# Reshaping a nanobody against CheW

The target is the bacterial purine-binding chemotaxis protein CheW.

Target sequence: MGEMKVFGIDESTTQSIKEEERVIAFMLNDELIGINIKNVTKITKKLDISPVPKTPEYIIGVMNLRGNIVPVVNLKKMLDLPKSDTIDQEYILIIDTEIGNIGLMIDKVVGAITIENEEILPAPINSIGIDTKYVIGVIITDQEEKEHSKRNLLILLDTDKLFNKKEIQENQE

Starting nanobody, numbered sequentially along the chain: QLQLVESGGGLVQAGGSMRLSCAASRNIRYLVLGWHRQAPGKQRELVAKIFFGFTDYADSVKGRFTISRDNTKNTVYLQMNSLKVEDTAVYYCAAYELYSDRDYWGQGTQVTVSS

Co-folded model of the target and the binder:
């Protein structure tokens, strides 16, 4: 009796949990960006980044993650966002992608939020400054997230589209 | 310590295609890999580079050339499409190794594009 109540998760509870997603929210300039937490491996300080000369333009350097070399990329440059001349980017968001672990240089970590899938709206045409093919959708933010963004929106990135083999890889014969 | 051997060069007519290959003597996973070229009387110039799947291209070859790699074969490729006479050069495979801070170069392969 008590074990059923303590350990029981009924179908309505399970169905409610299935319709929710958690995202890590962070800033790029004045934009509030989200990435599904399932894809986030770690948040760390950039002090662990070693510059590597001769790398492609987007690459800031590499870091050692438990014996593996992980490339760190300039996410603003990849998303074609303006440079910020005064922001000290102290944090790297490590994500798991189709091409392996990638570190994302970000301006500020805001936190984790829970969203319902029904809250995700289509990205507005020509109004978010990021190519919509890299965007899952947008979420209208509440007052707490609003303090971090001019647009009253959270832009949910599609990291599978941004870092897939077809978008950044070569034809092979 | 690291040997790079280019192959696939030769003569091709303008508008044609050619693929260059570069075999490395050991694992290429953590290398910054690239192709450079040197036309007669000119300085060696970067054509393309690749690191972890991220690529950069010289403006003169964007949209026509594609760099790629196969880590299981320790091989880097350069697919060259819509070739122009101006692409005539000796093409060199290059690698930069972070841990040793060393550059490595292949011997080069001649590509000649005839009109």
């Amino acid at each position: 009796m008590g074990e059923m109540k303590v350990f029981g998760i009924d179908e309505s509870t399970t169905q409610s949990i299935k319709e929710e997603e958690r995202v890590i929210a962070f800033m790029l300039n004045d934009e509030l960006i989200g990435i599904n937490i399932k894809n986030v491996t770690k948040i760390t300080k950039k002090l662990d980044i070693s510059p590597v000369p001769k790398t492609p333009e987007y690459i800031i350097g590499v870091m050692n993650l438990r014996g593996n070399i992980v490339p760190v990329v300039n996410l603003k440059k990849m998303l074609d966002l303006p440079k910020s001349d005064t922001i000290d980017q102290e944090y790297i968001l490590i994500i798991d992608t189709e091409i392996g672990n990638i570190g994302l240089m970000i301006d500020k970590v805001v936190g984790a939020i829970t969203i319902e899938n029904e809250e995700i709206l289509p990205a507005p045409i020509n109004s978010i400054g990021i190519d919509t093919k890299y965007v899952i959708g947008v979420i209208i933010t509440d007052q707490e997230e609003k303090e971090h963004s001019k647009r009253n929106l959270l832009i949910l990135l599609d990291t599978d589209k941004l870092f897939n083999k077809k978008e950044i890889q070569e034809n092979q014969e | 310590q690291l040997q790079l051997v280019e192959s696939g060069g030769g003569l091709v007519q303008a508008g044609g295609s050619m693929r260059l290959s570069c075999a490395a003597s050991r694992n290429i996973r953590y290398l910054v890999l690239g192709w450079h070229r040197q036309a007669p009387g000119k300085q060696r110039e970067l054509v393309a580079k690749i690191f972890f799947g991220f690529t950069d291209y010289a403006d003169s070859v964007k949209g026509r050339f594609t760099i790629s790699r196969d880590n299981t074969k320790n091989t880097v490729y350069l697919q060259m499409n819509s070739l122009k006479v101006e692409d005539t050069a000796v093409y060199y495979c290059a690698a930069y190794e972070l841990y040793s801070d060393r550059d490595y170069w292949g011997q080069g392969t001649q590509v000649t594009v005839s009109s």

All structures and outcomes here are computed predictions, not experimental measurements.

## 1. K49V + F52M

K49V + F52M, when placed in the starting nanobody, favorably shifts predicted binding. In CDR2, K49 hydrogen-bonds to the backbone of target K54 and T55, whereas valine keeps only the contact with target P56. Binder M52 meets target I69 and P71, as phenylalanine did.

Nearby, binder T55 gains a backbone hydrogen bond to target Y58, and binder D56 no longer sits close to the like charge of target E57. These adjustments may outweigh the lost bonds, though neither change can be credited alone. Both carry forward.

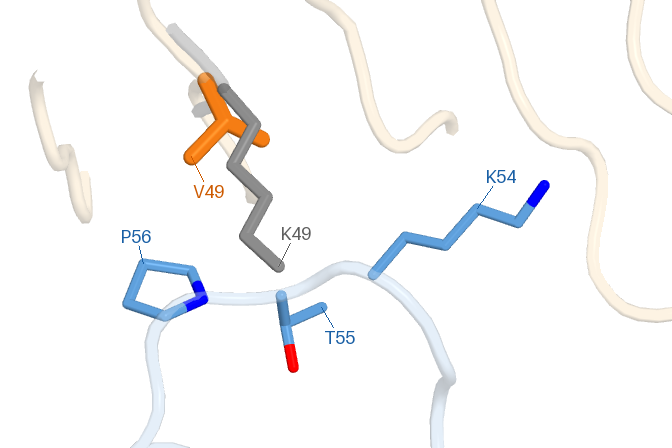
K49V beside target K54, T55 and P56, with the old side chain gray, the new one orange and target residues blue. Throughout, dashed lines are the polar contacts of just the one model drawn; the discussion ignores those that don't recur across predictions.

## 2. V49K + Y96F + L98P

The V49K + Y96F + L98P variant is predicted to bind far less tightly than the best design so far. Lysine restores its hydrogen bonds to the target backbone. In CDR3, F96 still meets target P53 and K54, and P98 still meets target V52, but the nanobody's placement shifts. Proline may constrain the loop unfavorably, although the three effects cannot be separated.

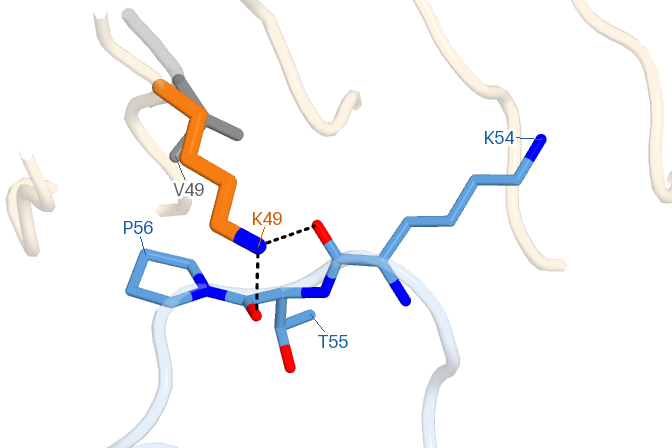
V49K beside target K54, T55 and P56.

## 3. I50H + F51N + Y96F

With I50H + F51N + Y96F, modelled binding appears greatly diminished. Binder I50 has no consistent target contact, but its CDR2 neighbor F51 nestles against target V52, T55, I59 and V62. The variant cannot be placed reliably. Putting small, polar asparagine on that largely hydrophobic patch is a plausible cause, though histidine or the loss of binder Y96's hydroxyl could contribute.

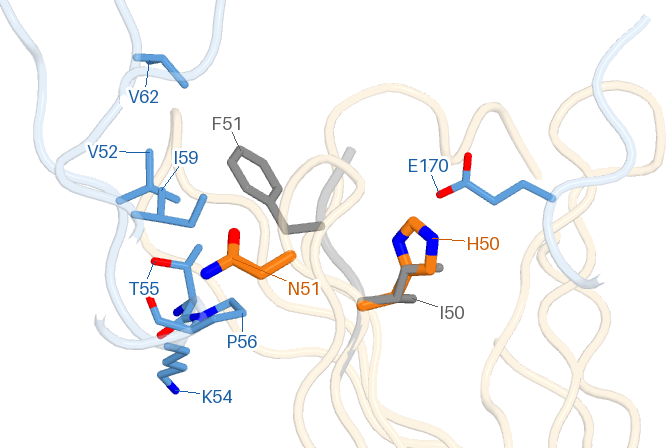
F51N + I50H laid onto the earlier design's pose, near target V52, T55, I59 and V62.

## 4. V32Q

In this binder, V32Q sharply reduces predicted binding. V32 in CDR1 rests against target K54 and T55, and with glutamine no dependable arrangement emerges. The longer, polar side chain may not fit a space suited to compact valine.

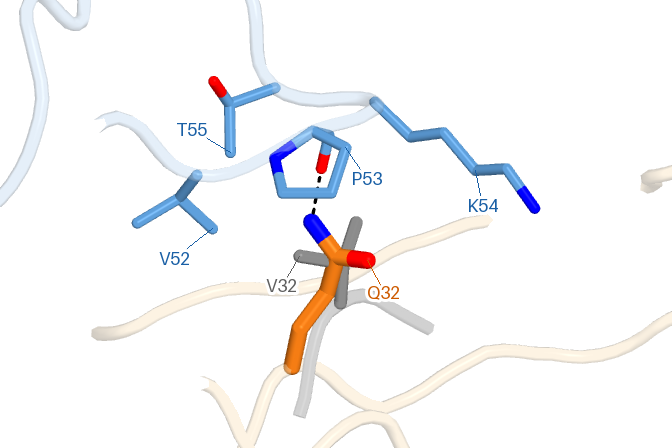
V32Q beside target V52, P53, K54 and T55.

## 5. F54W + D56M + Y96V

Placed in the best design so far, F54W + D56M + Y96V shifts computed binding very unfavorably. F54 in CDR2 occupies a hydrophobic pocket that includes target Y58, I59, P71 and F163. Binder D56 touches target P56, and binder Y96 covers target P53 and K54. The new contacts are uncertain, but tryptophan may overfill the pocket while valine falls short of tyrosine's reach.

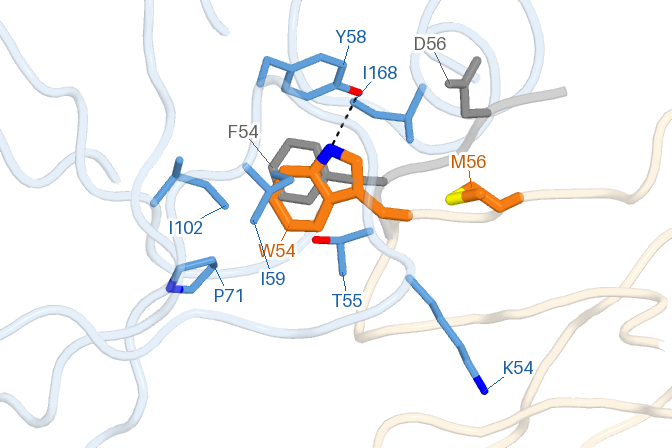
F54W + D56M near target Y58, I59, P71 and I102.

## 6. Y30N + F54L + D103E

The Y30N + F54L + D103E variant is expected to bind more tightly than the best design so far. N30 in CDR1 gives up tyrosine's contact with target I69. Binder L54 retains target Y58, I59, P71, I99 and F163 but no longer reaches V73 or I102. E103 in CDR3 preserves the salt bridge to target K54 and, being longer, also lies against that residue. Framework Y77 gains a contact with target I168.

An easier pocket fit and a snugger charge pair could both help. All three changes carry forward.

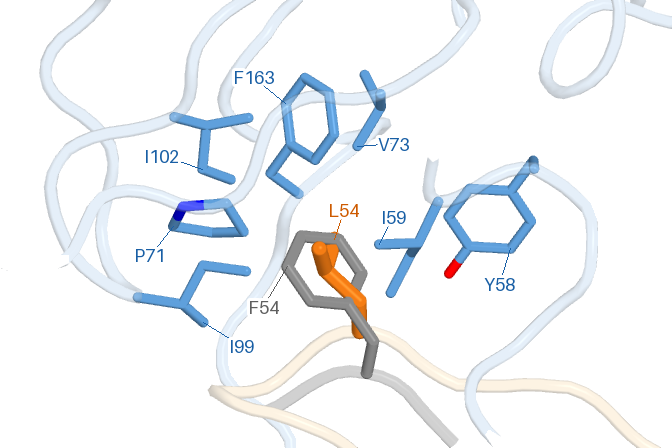
F54L among target Y58, I59, P71, V73, I99, I102 and F163.

## 7. L54F

In the presence of L54F, predicted binding appears much diminished. Phenylalanine keeps leucine's partners and adds target V73, M78 and I102, while binder Y77 loses target I168. This single reversal shows that leucine is preferred in this background despite touching less of the pocket. The larger ring may compromise how the rest of the nanobody sits.

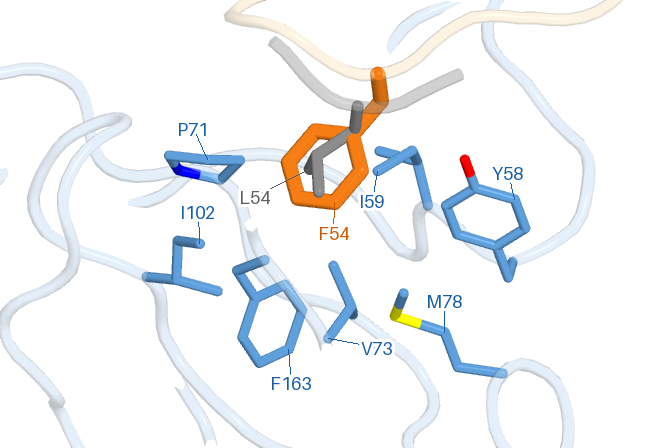
L54F among target Y58, I59, V73, M78, I102 and F163.

## 8. L54H + D56N + Y96A

L54H + D56N + Y96A strongly reduces modelled binding and leaves the complex's geometry unresolved. Histidine brings polarity to leucine's hydrophobic site, asparagine removes the charge beside target P56, and alanine deletes the ring lying against target V52, P53 and K54. Lost nonpolar contact is a reasonable explanation, but no single change can be blamed.

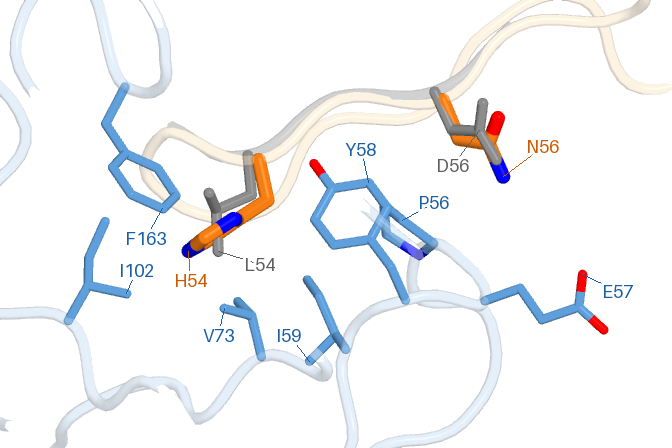
L54H + D56N laid onto the earlier design's pose, near target P56, E57, Y58 and I59.

## 9. I50Q + M52Y + E103V

Adding I50Q + M52Y + E103V to the best design so far shifts predicted binding steeply downward. Beforehand, binder I50 only grazes target K166, M52 meets target I69 and P71, and E103 pairs with target K54. The variant has no trustworthy placement. Valine cannot form the salt bridge, which may matter alongside tyrosine's bulk and glutamine's polarity.

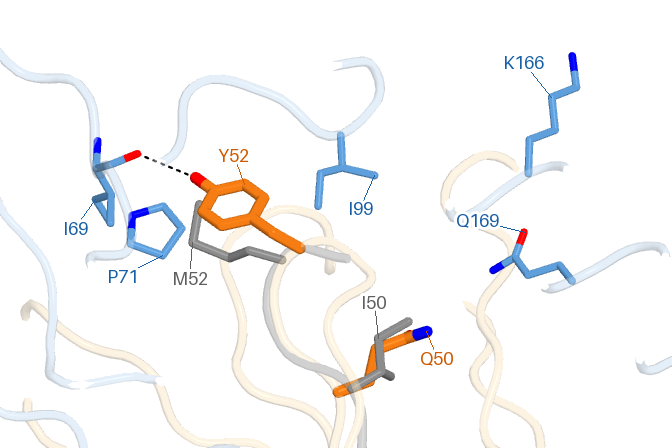
M52Y + I50Q near target I69, P71, I99 and K166.

## 10. F51Y + D56R + Y96N

The F51Y + D56R + Y96N variant is computed to bind far less tightly than the best design so far. Its contacts cannot be assigned. Tyrosine adds a hydroxyl where binder F51 meets target I59 and V62, arginine reverses the charge beside target P56, and asparagine replaces the ring against target P53. Any of these could disturb the fit.

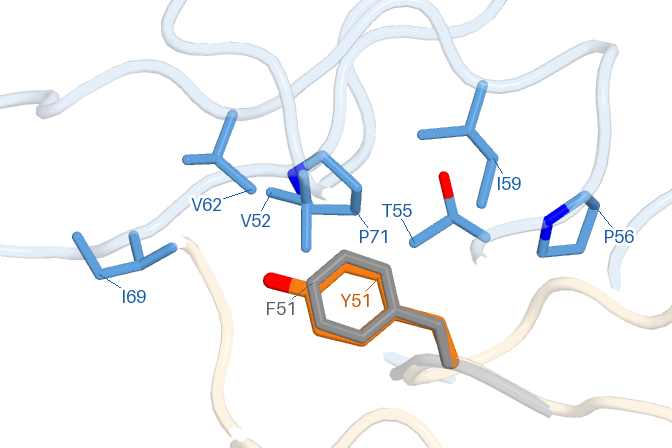
F51Y laid onto the earlier design's pose, near target V52, T55, I59 and V62.

## 11. L54I

With L54I, binding appears greatly weakened in the prediction. Isoleucine keeps target Y58, I59 and P71 and gains I102, but loses I99 and F163. Binder Y99 picks up target I69, while binder Y77 loses target I168, as it does with L54F. Leucine and isoleucine are the same size, so shape seems to matter here as well as hydrophobicity.

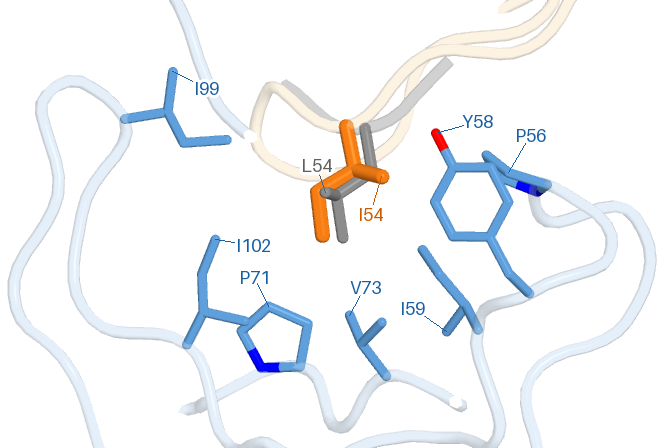
L54I among target Y58, I59, P71, I99 and I102.

## 12. G53Q

In this binder, G53Q severely reduces expected binding. G53 in CDR2 lightly brushes target I99 and K166, and the variant finds no convincing placement. Glycine may permit a tight turn, or there may be little room for a side chain.

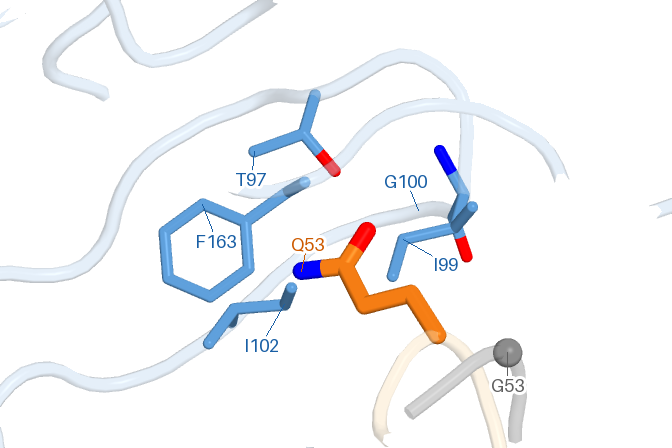
G53Q laid onto the earlier design's pose, near target T97, I99, G100, I102 and F163.

## 13. L31D

L31D, when placed in the best design so far, favorably shifts predicted binding. Neither residue at this CDR1 position makes a lasting target contact, so the contacts do not explain the gain. The change carries forward.

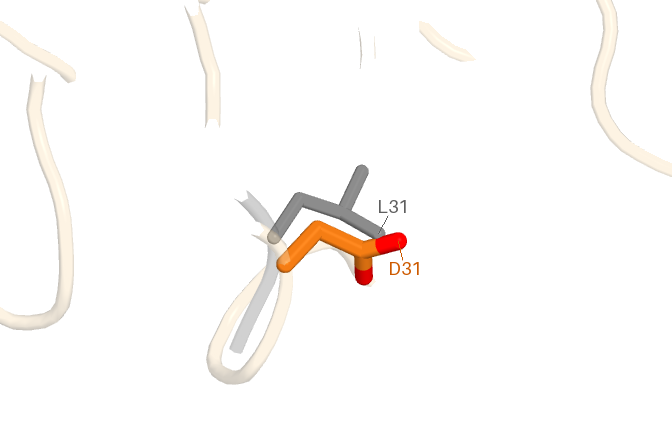
L31D, with no target residue close enough to be drawn.

## 14. F51R

Taken alone, the F51R variant is predicted to bind much less tightly than the best design so far. Phenylalanine sits against target V52, T55, I59 and V62, while arginine yields no reliable complex. Burying a charge on this mostly nonpolar surface is probably costly, consistent with the designs containing F51N and F51Y.

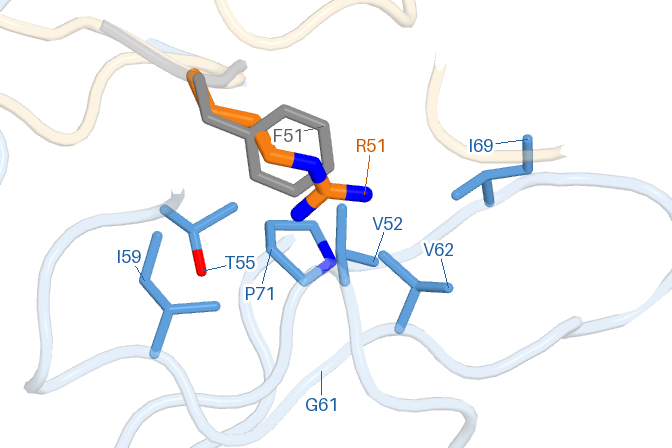
F51R laid onto the earlier design's pose, near target V52, T55, I59 and V62.

## 15. N30I + D56Y + E103W

In the presence of N30I + D56Y + E103W, modelled binding appears heavily diminished. Binder N30 only skims target I69, D56 leans on target P56, and E103 forms the salt bridge with target K54. The new arrangement is uncertain. Losing that bridge, as in design 9, may contribute, as may the added bulk.

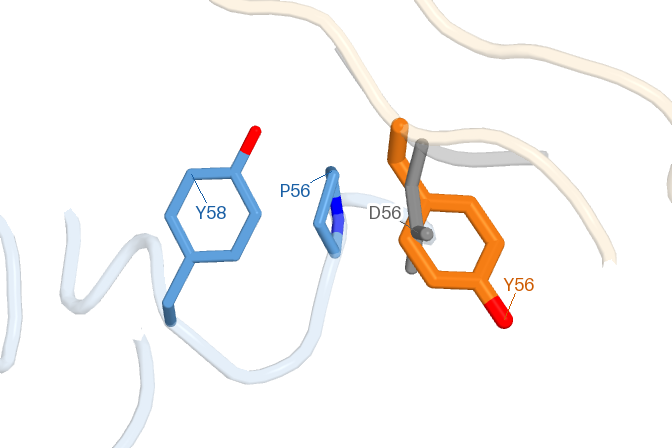
D56Y beside target P56 and Y58.

## What CheW wants from a binder

The overall best is design 13, which carries Y30N + L31D + K49V + F52M + F54L + D103E and is predicted to bind far better than the starting nanobody.

Final sequence: QLQLVESGGGLVQAGGSMRLSCAASRNIRNDVLGWHRQAPGKQRELVAVIFMGLTDYADSVKGRFTISRDNTKNTVYLQMNSLKVEDTAVYYCAAYELYSDREYWGQGTQVTVSS

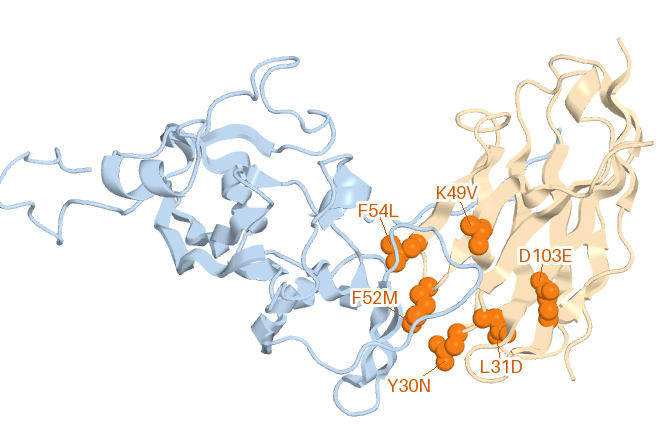
The whole final complex, with the target pale blue, the binder pale orange and side chains that differ from the start as orange spheres.

The predictions favor a closely fitted hydrophobic CDR2: F51 against target V52, I59 and V62, M52 against target I69 and P71, and L54 in the pocket lined by target Y58, I59, P71, I99 and F163. Around this core they favor small binder residues at V32 and G53, with V49 and D56 beside target P56 and a backbone hydrogen bond from binder T55 to target Y58.

In CDR3, the favored design keeps aromatic Y96 against target P53 and K54, nonpolar L98 against target V52 and I69, and acidic E103 paired with target K54, although none is tested alone. Framework contacts with target K166 and I168 extend the interface, and binder D31 helps without a steady contact.

The predictions disfavor charge or added polarity at binder position 51, glutamine at 32 or 53, and phenylalanine or isoleucine at 54. Less directly, they argue against removing the ring at 96 or the acid at 103. Across these designs, they reward a suitable side-chain shape more than a longer list of contacts.